Student: The target is Immunity protein 53 from Rhodobacterales: MDLTFPINFIGHDEWMDSGYDLDLAGGEVVTRDGEVIGRWRVADYDPNAAYGEEDGRYEFIPQGADAAIITEDFLELDSRGSRGFALSTICGAIRDWYNAENPNFPISTKRPKA

The starting binder is an antibody Fv: VH: QVQLQESGPGLVKPSETLSLTCTVSGFSNAGDKWHWVRQAPGKGLEWLGVINIYGLKTYNTPFTSRLTISVDTSKNQFSLKLSSVTAADTAVYYCAREYKNSLEHWGQGTLVTVSS VL: EIVLTQSPDFQSVTPKEKVTITCRASQSAFFRFHWYQQKPDQSPKLLIKHISKLASGIPSRFSGSGSGTDFTLTINSLEAEDAATYYCQQSLKKPWTFGQGTKLEIK

Structure prediction before any mutation:
Amino acid sequence: MDLTFPINFIGHDEWMDSGYDLDLAGGEVVTRDGEVIGRWRVADYDPNAAYGEEDGRYEFIPQGADAAIITEDFLELDSRGSRGFALSTICGAIRDWYNAENPNFPISTKRPKA
Amino acid sequence: QVQLQESGPGLVKPSETLSLTCTVSGFSNAGDKWHWVRQAPGKGLEWLGVINIYGLKTYNTPFTSRLTISVDTSKNQFSLKLSSVTAADTAVYYCAREYKNSLEHWGQGTLVTVSS
Amino acid sequence: EIVLTQSPDFQSVTPKEKVTITCRASQSAFFRFHWYQQKPDQSPKLLIKHISKLASGIPSRFSGSGSGTDFTLTINSLEAEDAATYYCQQSLKKPWTFGQGTKLEIK
Repeated sequence: MDLTFPINFIGHDEWMDSGYDLDLAGGEVVTRDGEVIGRWRVADYDPNAAYGEEDGRYEFIPQGADAAIITEDFLELDSRGSRGFALSTICGAIRDWYNAENPNFPISTKRPKA
Repeated sequence: QVQLQESGPGLVKPSETLSLTCTVSGFSNAGDKWHWVRQAPGKGLEWLGVINIYGLKTYNTPFTSRLTISVDTSKNQFSLKLSSVTAADTAVYYCAREYKNSLEHWGQGTLVTVSS
Repeated sequence: EIVLTQSPDFQSVTPKEKVTITCRASQSAFFRFHWYQQKPDQSPKLLIKHISKLASGIPSRFSGSGSGTDFTLTINSLEAEDAATYYCQQSLKKPWTFGQGTKLEIK
């Protein structure tokens, strides 16, 4: 797996490509270096919502926790721009949270050297 | 229905700390986020910051050294403290609920006057 | 920081006429752009969310449009109760920002 971002949501692309009633409404959150730091899920999504009401929420659950601590709404499930913005936003929030908890060993934002 | 009510002293002396509480009642959900916005007399709206139920927060840049926002989920409350106030901090202070990235519900607002 | 600039600052309007208020963002606000109405001595009230979606209970004479950096609030047939100050707002990037406001008065 070629992980190009500081934080990656495993399974997200399959969920988006396969539609909204798939079992892939969640997965692992990993760093670029492959460390699993928790899980993501989609919440408050209704696959039967009217057009333009297909909103949902990304949630992050830290490794070993049983509740989400970081959330980001996405608007209109078919809007790739809205979901992309929400994904980028929650990944930044997760990185900032992790770095605050691990100030001596922060997640790098730089691309690994070849 | 979600309802919000600001409370706290209406008069604060210069150099002291302004302290407000927002009490939330009615239905809310885990994705909700809670904002403070203020409005100086005759002026526009100024965003102060946001907090989620887990305590994760962001402040507007000019306020990062003076502002503290906190949440007490056992009381359904979130709070604002603004230290070292001056007359420029005189404003109506609103708490507001973010739902789906917009401020869906607002408190009635409370005027805080900074004066000797 | 995304700066929002509204136009006009003030407008005196005859009832039943069409009113247009514009808001320009210094950077694209994407779909994270909203309008609020504030009547004298009241809290702001969400009017239009995500560019063009009416908030619950808002009359259909209100509409929103735009994209990128240019956004418009339209009141198609002004009513007396629409006398208020209107604010645009972006929720794309923190800090969240409001426009300076547009005050509408009834002529």

Where do they meet?

Tutor: The site centers on the target strand from I69 to D73, with L75 in the following loop and F85 in a helix. VH N52, VH K33 and VL R32 hydrogen-bond to that strand's backbone, and the latter two also form salt bridges with target E72. Binder residues carry VH or VL, and numbering runs sequentially along each chain. All structures and outcomes here are computed predictions, not measurements.

Student: What happens with VH I53→G / VL L92→F?

Tutor: The predicted effect is negative against the incumbent, our best design so far, here the start. VH I53 in CDR-H2 has no lasting target contact, while VL L92 in CDR-L3 rests against target F85. The candidate cannot be placed reliably, so either a looser loop or a bulkier side chain could be responsible.

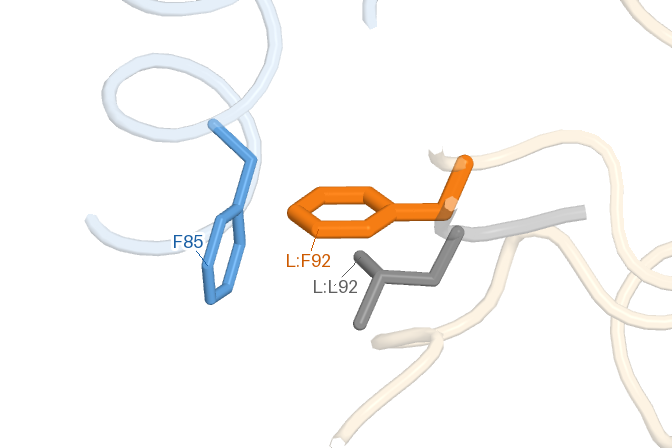
VL L92→F beside target F85, with the old side chain gray, the new one orange and the target blue. Throughout, dashed lines are the polar contacts of just the one model drawn; the description keeps to bonds found in a majority of the models.

Student: And VH A30→G / VL L92→I?

Tutor: This pair is disfavored by the calculation. VH A30 in CDR-H1 only grazes target T71. Isoleucine keeps VL 92 hydrophobic but branches closer to the backbone, which might fit target F85 less well. The new contacts are uncertain, and the glycine could equally be the cause.

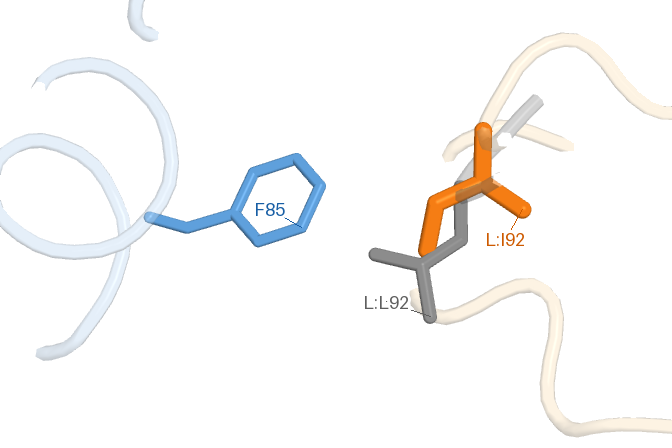
VL L92→I next to target F85.

Student: What does VL F31→Y do?

Tutor: The predicted effect is neutral. In CDR-L1, the phenylalanine brushes target S79, whereas the tyrosine lies against target L75, L77 and S82. The added packing brings no clear advantage, for reasons the contacts do not reveal, and the incumbent stays.

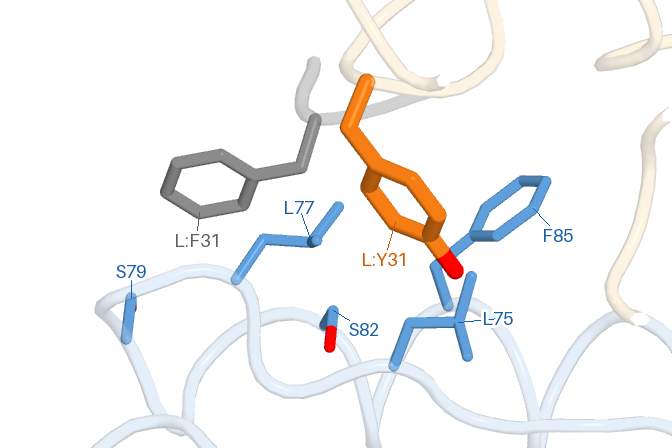
VL F31→Y among target L75, L77, S79 and S82.

Student: How about VH K33→R / VH N101→R?

Tutor: The calculation strongly disfavors it. VH K33 in CDR-H1 pairs with target E72 and hydrogen-bonds to the T71 backbone, while VH N101 in CDR-H3 skims target E72, D73 and L75. No dependable pose emerges. Arginine's charge suits an acidic patch, but its broad tip may not fit at one or both positions.

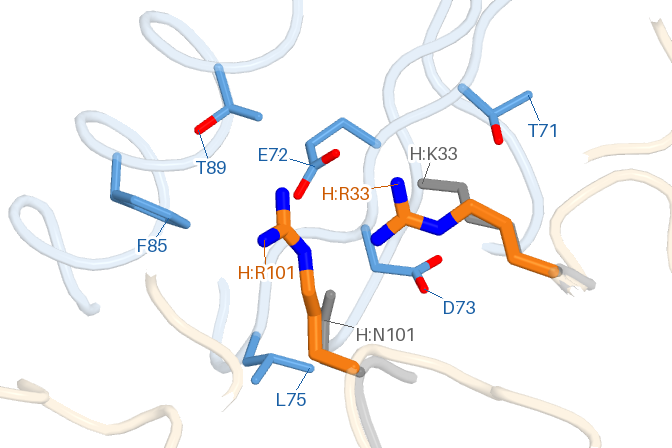
VH K33→R / VH N101→R laid onto the incumbent's pose, near target T71, E72, D73 and L75.

Student: What about VH A30→L alone?

Tutor: Its predicted effect is negative. The alanine sits at the fringe of target T71, and with leucine the binding geometry is unresolved. There may be too little room there for a large hydrophobic group.

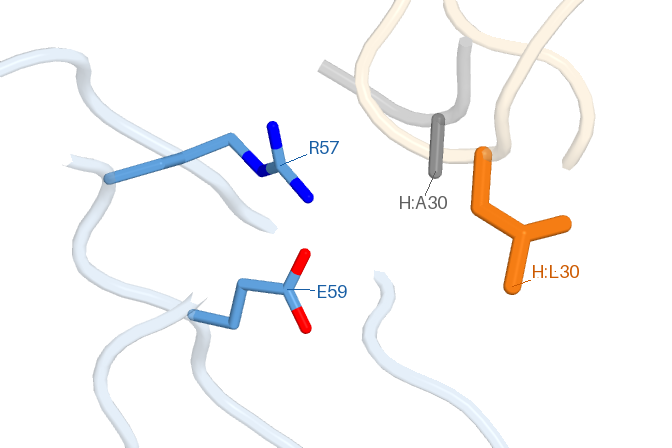
VH A30→L with target R57 and E59.

Student: How does VH Y54→I fare?

Tutor: It is disfavored. This CDR-H2 tyrosine covers target A68 and I69 and hydrogen-bonds to the A68 backbone. Isoleucine has no trustworthy placement, but it lacks both the flat ring and the hydroxyl, so hydrophobic character alone seems insufficient.

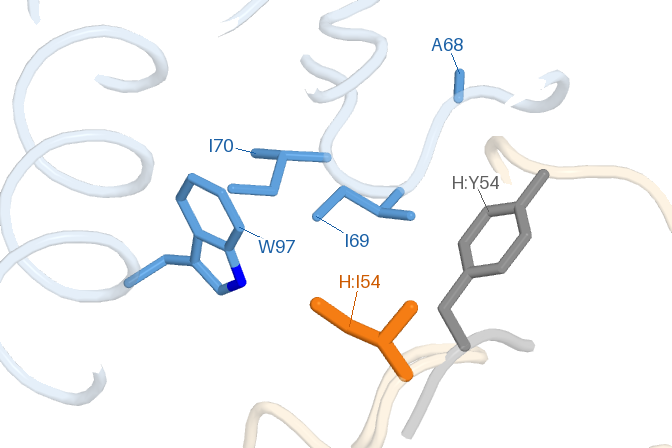
VH Y54→I near target A68, I69, I70 and W97.

Student: And VH K33→R / VL F30→Y?

Tutor: The predicted effect is strongly negative, and the arrangement of the complex becomes doubtful. In the incumbent, VL F30 in CDR-L1 lies against target G81 and S82, while VH K33 engages T71 and E72. Both candidates with arginine at VH 33 fall far behind, which hints that lysine's shape matters, though neither isolates that mutation.

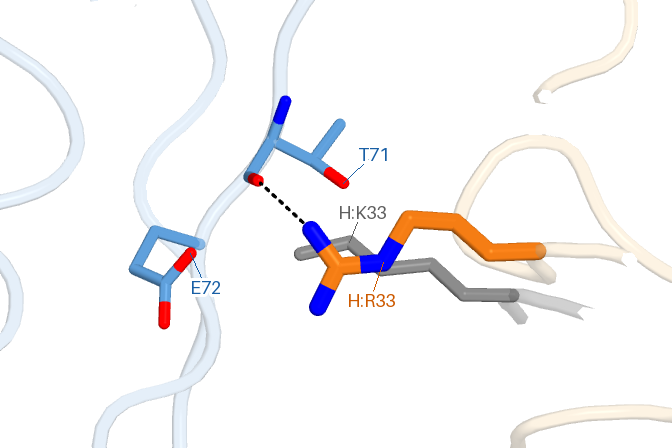
VH K33→R beside target T71 and E72.

Student: What comes of VH K100→N / VH N101→K?

Tutor: It is heavily disfavored. VH K100 in CDR-H3 leans on target L75, and its backbone hydrogen-bonds to D73, while VH N101 makes only glancing contact. The candidate's contacts cannot be established. Since net charge is unchanged, the placement and shape of these side chains probably matter.

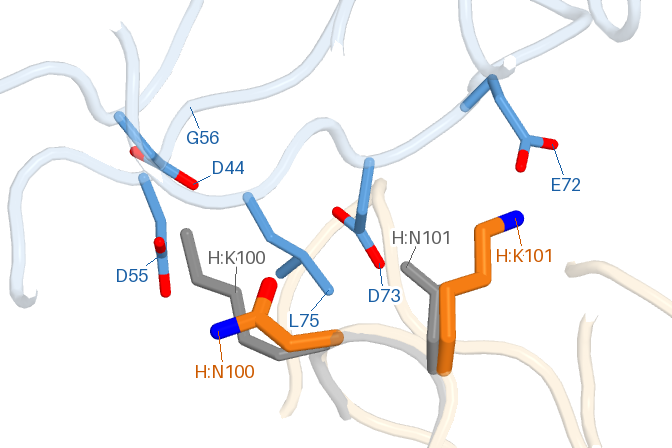
VH K100→N / VH N101→K laid onto the incumbent's pose, near target D55, E72, D73 and L75.

Student: What about VH G31→P / VL K53→E?

Tutor: A large negative effect is predicted. VH G31 in CDR-H1 lightly touches target R57 and T71, and VL K53 in CDR-L2 just reaches target G52. Proline restricts the backbone, and glutamate brings negative charge toward an acidic target. Either could hurt, but there is no reliable pose to consult.

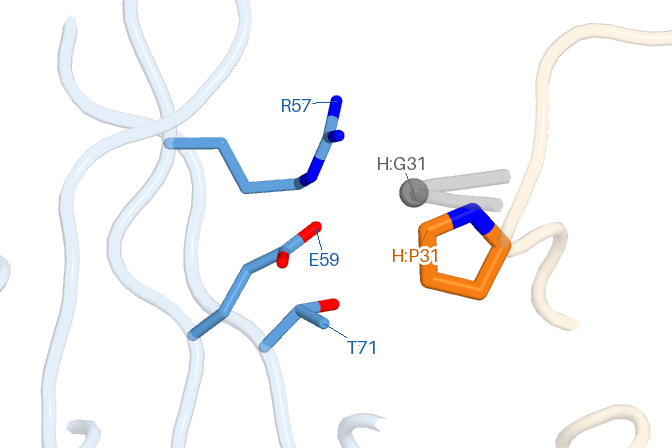
VH G31→P with target R57, E59 and T71.

Student: And VH Y54→P?

Tutor: The calculation disfavors it and leaves the docking uncertain. Proline removes the ring that lies over target A68 and I69 and may also bend the loop. As with isoleucine, losing the tyrosine's contacts is a plausible explanation.

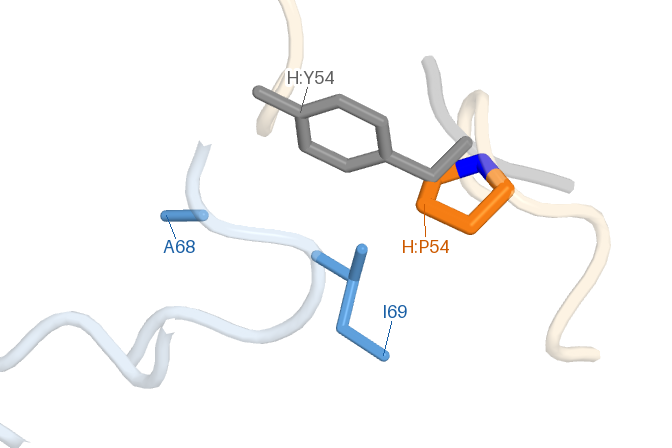
VH Y54→P beside target A68 and I69.

Student: What does VH N52→F do?

Tutor: Its predicted effect is strongly negative. This CDR-H2 asparagine hydrogen-bonds to the backbone of target I69. A phenyl ring cannot make that bond and needs more room. No convincing pose results, which suggests a need for a compact polar group against the strand.

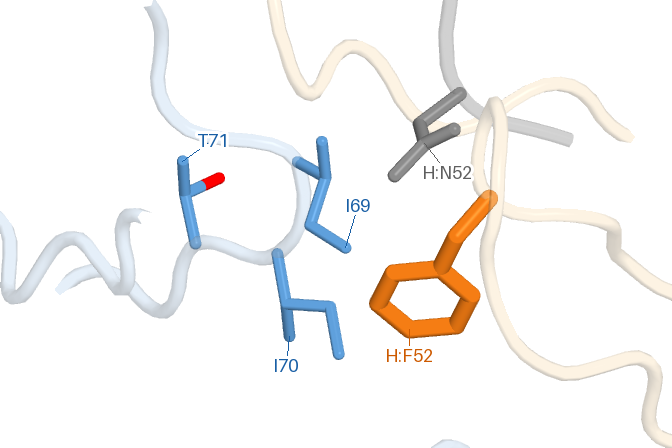
VH N52→F near target I69, I70 and T71.

Student: How about VH K100→H / VL K53→N?

Tutor: This candidate is strongly disfavored, so the start remains the incumbent. It replaces the lysine lying on target L75 and the one near G52, and its own contacts are unclear. Losing positive charge near target D55 and D73 may contribute, but the two mutations cannot be separated.

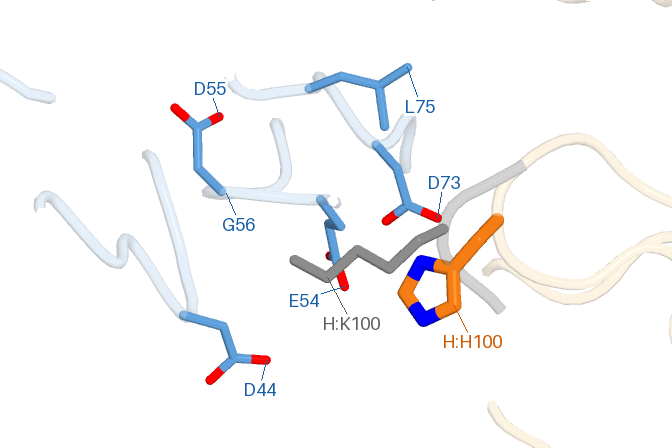
VH K100→H among target E54, D55, D73 and L75.

Student: And VH L56→I?

Tutor: The predicted effect is strongly positive, and this candidate becomes the incumbent. In CDR-H2, leucine sits against target I69 and I70, whereas isoleucine contacts I70 and the helix residue W97. Elsewhere, VH A30 gains packing against target I69, and VH Y54 loses its packing against A68. Leucine and isoleucine are isomers, so the gain probably comes from shape: different branching may seat the loop better on this hydrophobic patch.

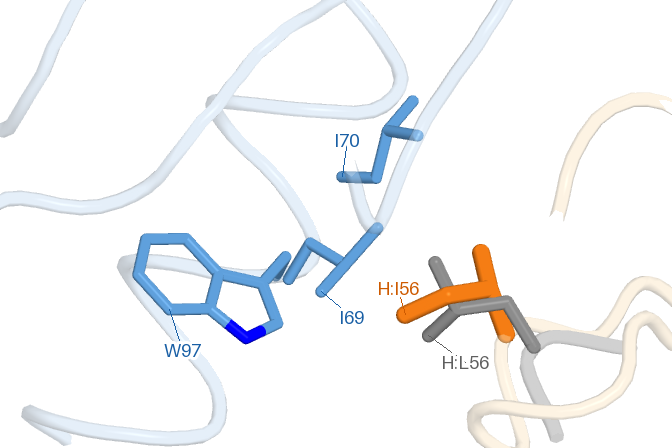
VH L56→I with target I69, I70 and W97.

Student: On that background, what about VH G31→K / VL L92→W?

Tutor: It is strongly disfavored by the calculation. Where glycine makes only light contact, VH K31 forms a salt bridge with target D44 but also presses against the positively charged R57. VL W92 retains contact with target F85, while VH A30 loses I69. Repulsion, lost packing or tryptophan's bulk may outweigh the new salt bridge, and neither mutation is kept.

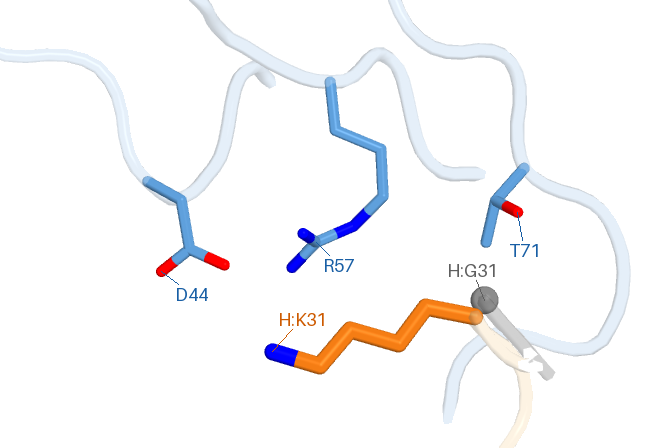
VH G31→K near target D44, R57 and T71.

Student: What happens with VH N101→L / VL K93→G?

Tutor: The calculation favors it, so both mutations join VH L56→I in the incumbent. Where asparagine only skims the surface, VH L101 settles against target D73 and L75. VL K93 in CDR-L3 rests on target F85 in the previous incumbent, and glycine gives up that contact. Better hydrophobic coverage of L75 is a plausible reason, but the result belongs to the pair.

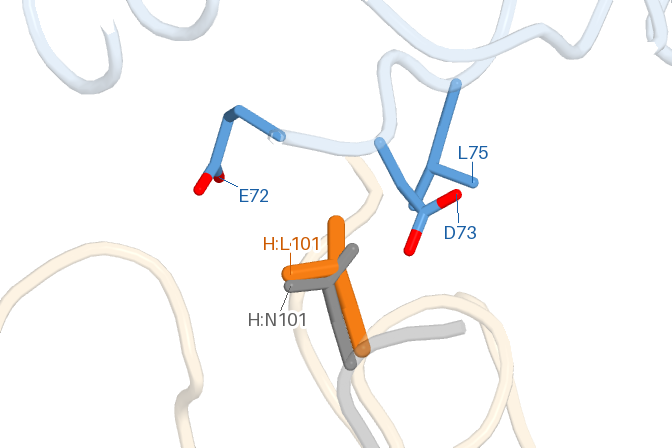
VH N101→L beside target E72, D73 and L75.

Student: And VL A29→V / VL G93→K?

Tutor: The prediction is essentially unchanged, and the incumbent stays. Neither alanine nor valine at VL 29 in CDR-L1 holds a target contact, and the restored lysine only brushes target F85. This suggests that glycine is not essential at VL 93, although the valine could mask a difference.

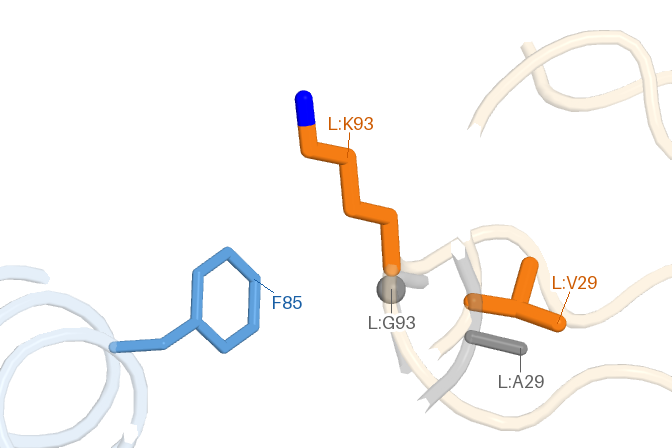
VL A29→V / VL G93→K with target F85.

Student: Which design ranks best overall?

Tutor: The one carrying VH L56→I / VH N101→L / VL K93→G, which is strongly favored over the start. Its interface is predicted with moderate confidence. Its sequence is: VH: QVQLQESGPGLVKPSETLSLTCTVSGFSNAGDKWHWVRQAPGKGLEWLGVINIYGIKTYNTPFTSRLTISVDTSKNQFSLKLSSVTAADTAVYYCAREYKLSLEHWGQGTLVTVSS VL: EIVLTQSPDFQSVTPKEKVTITCRASQSAFFRFHWYQQKPDQSPKLLIKHISKLASGIPSRFSGSGSGTDFTLTINSLEAEDAATYYCQQSLGKPWTFGQGTKLEIK

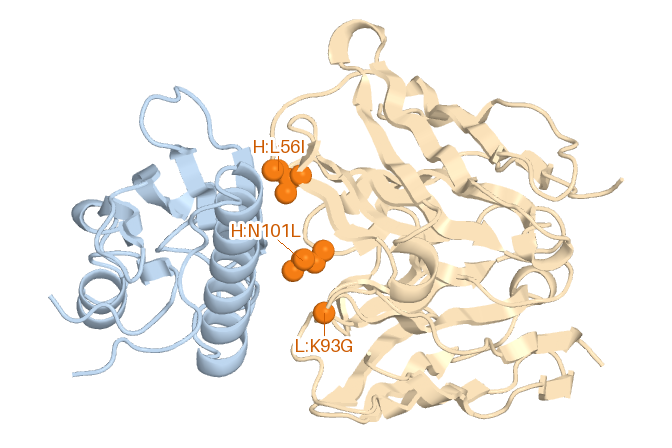
The whole final complex, with the target pale blue, the binder pale orange and side chains that differ from the start as orange spheres.

Student: What does this target want from a binder?

Tutor: The predictions favor polar contacts along its strand, with hydrophobic packing on either side. In the final model, the compact VH N52 hydrogen-bonds to the target's I69 backbone. The positive VH K33 and VL R32 pair with target E72 and bond to the T71 and D73 backbones, respectively. VH K100 now forms a salt bridge with target D55.

On one side, the calculation prefers isoleucine at VH 56 against target I70 and W97, with the aromatic VH Y54 and small VH A30 against I69. On the other, VH L101 and VL H50 cover target L75, and VL L92 meets F85. VH E98 remains close to the like-charged target D73, a possible liability that no candidate tests.

The predictions argue against a bulky ring at VH 52, leucine at VH 30, and isoleucine or proline at VH 54. More tentatively, since the evidence comes from paired mutations, they favor leaving VH G31, VH K33, VH K100 and VL L92 as they are.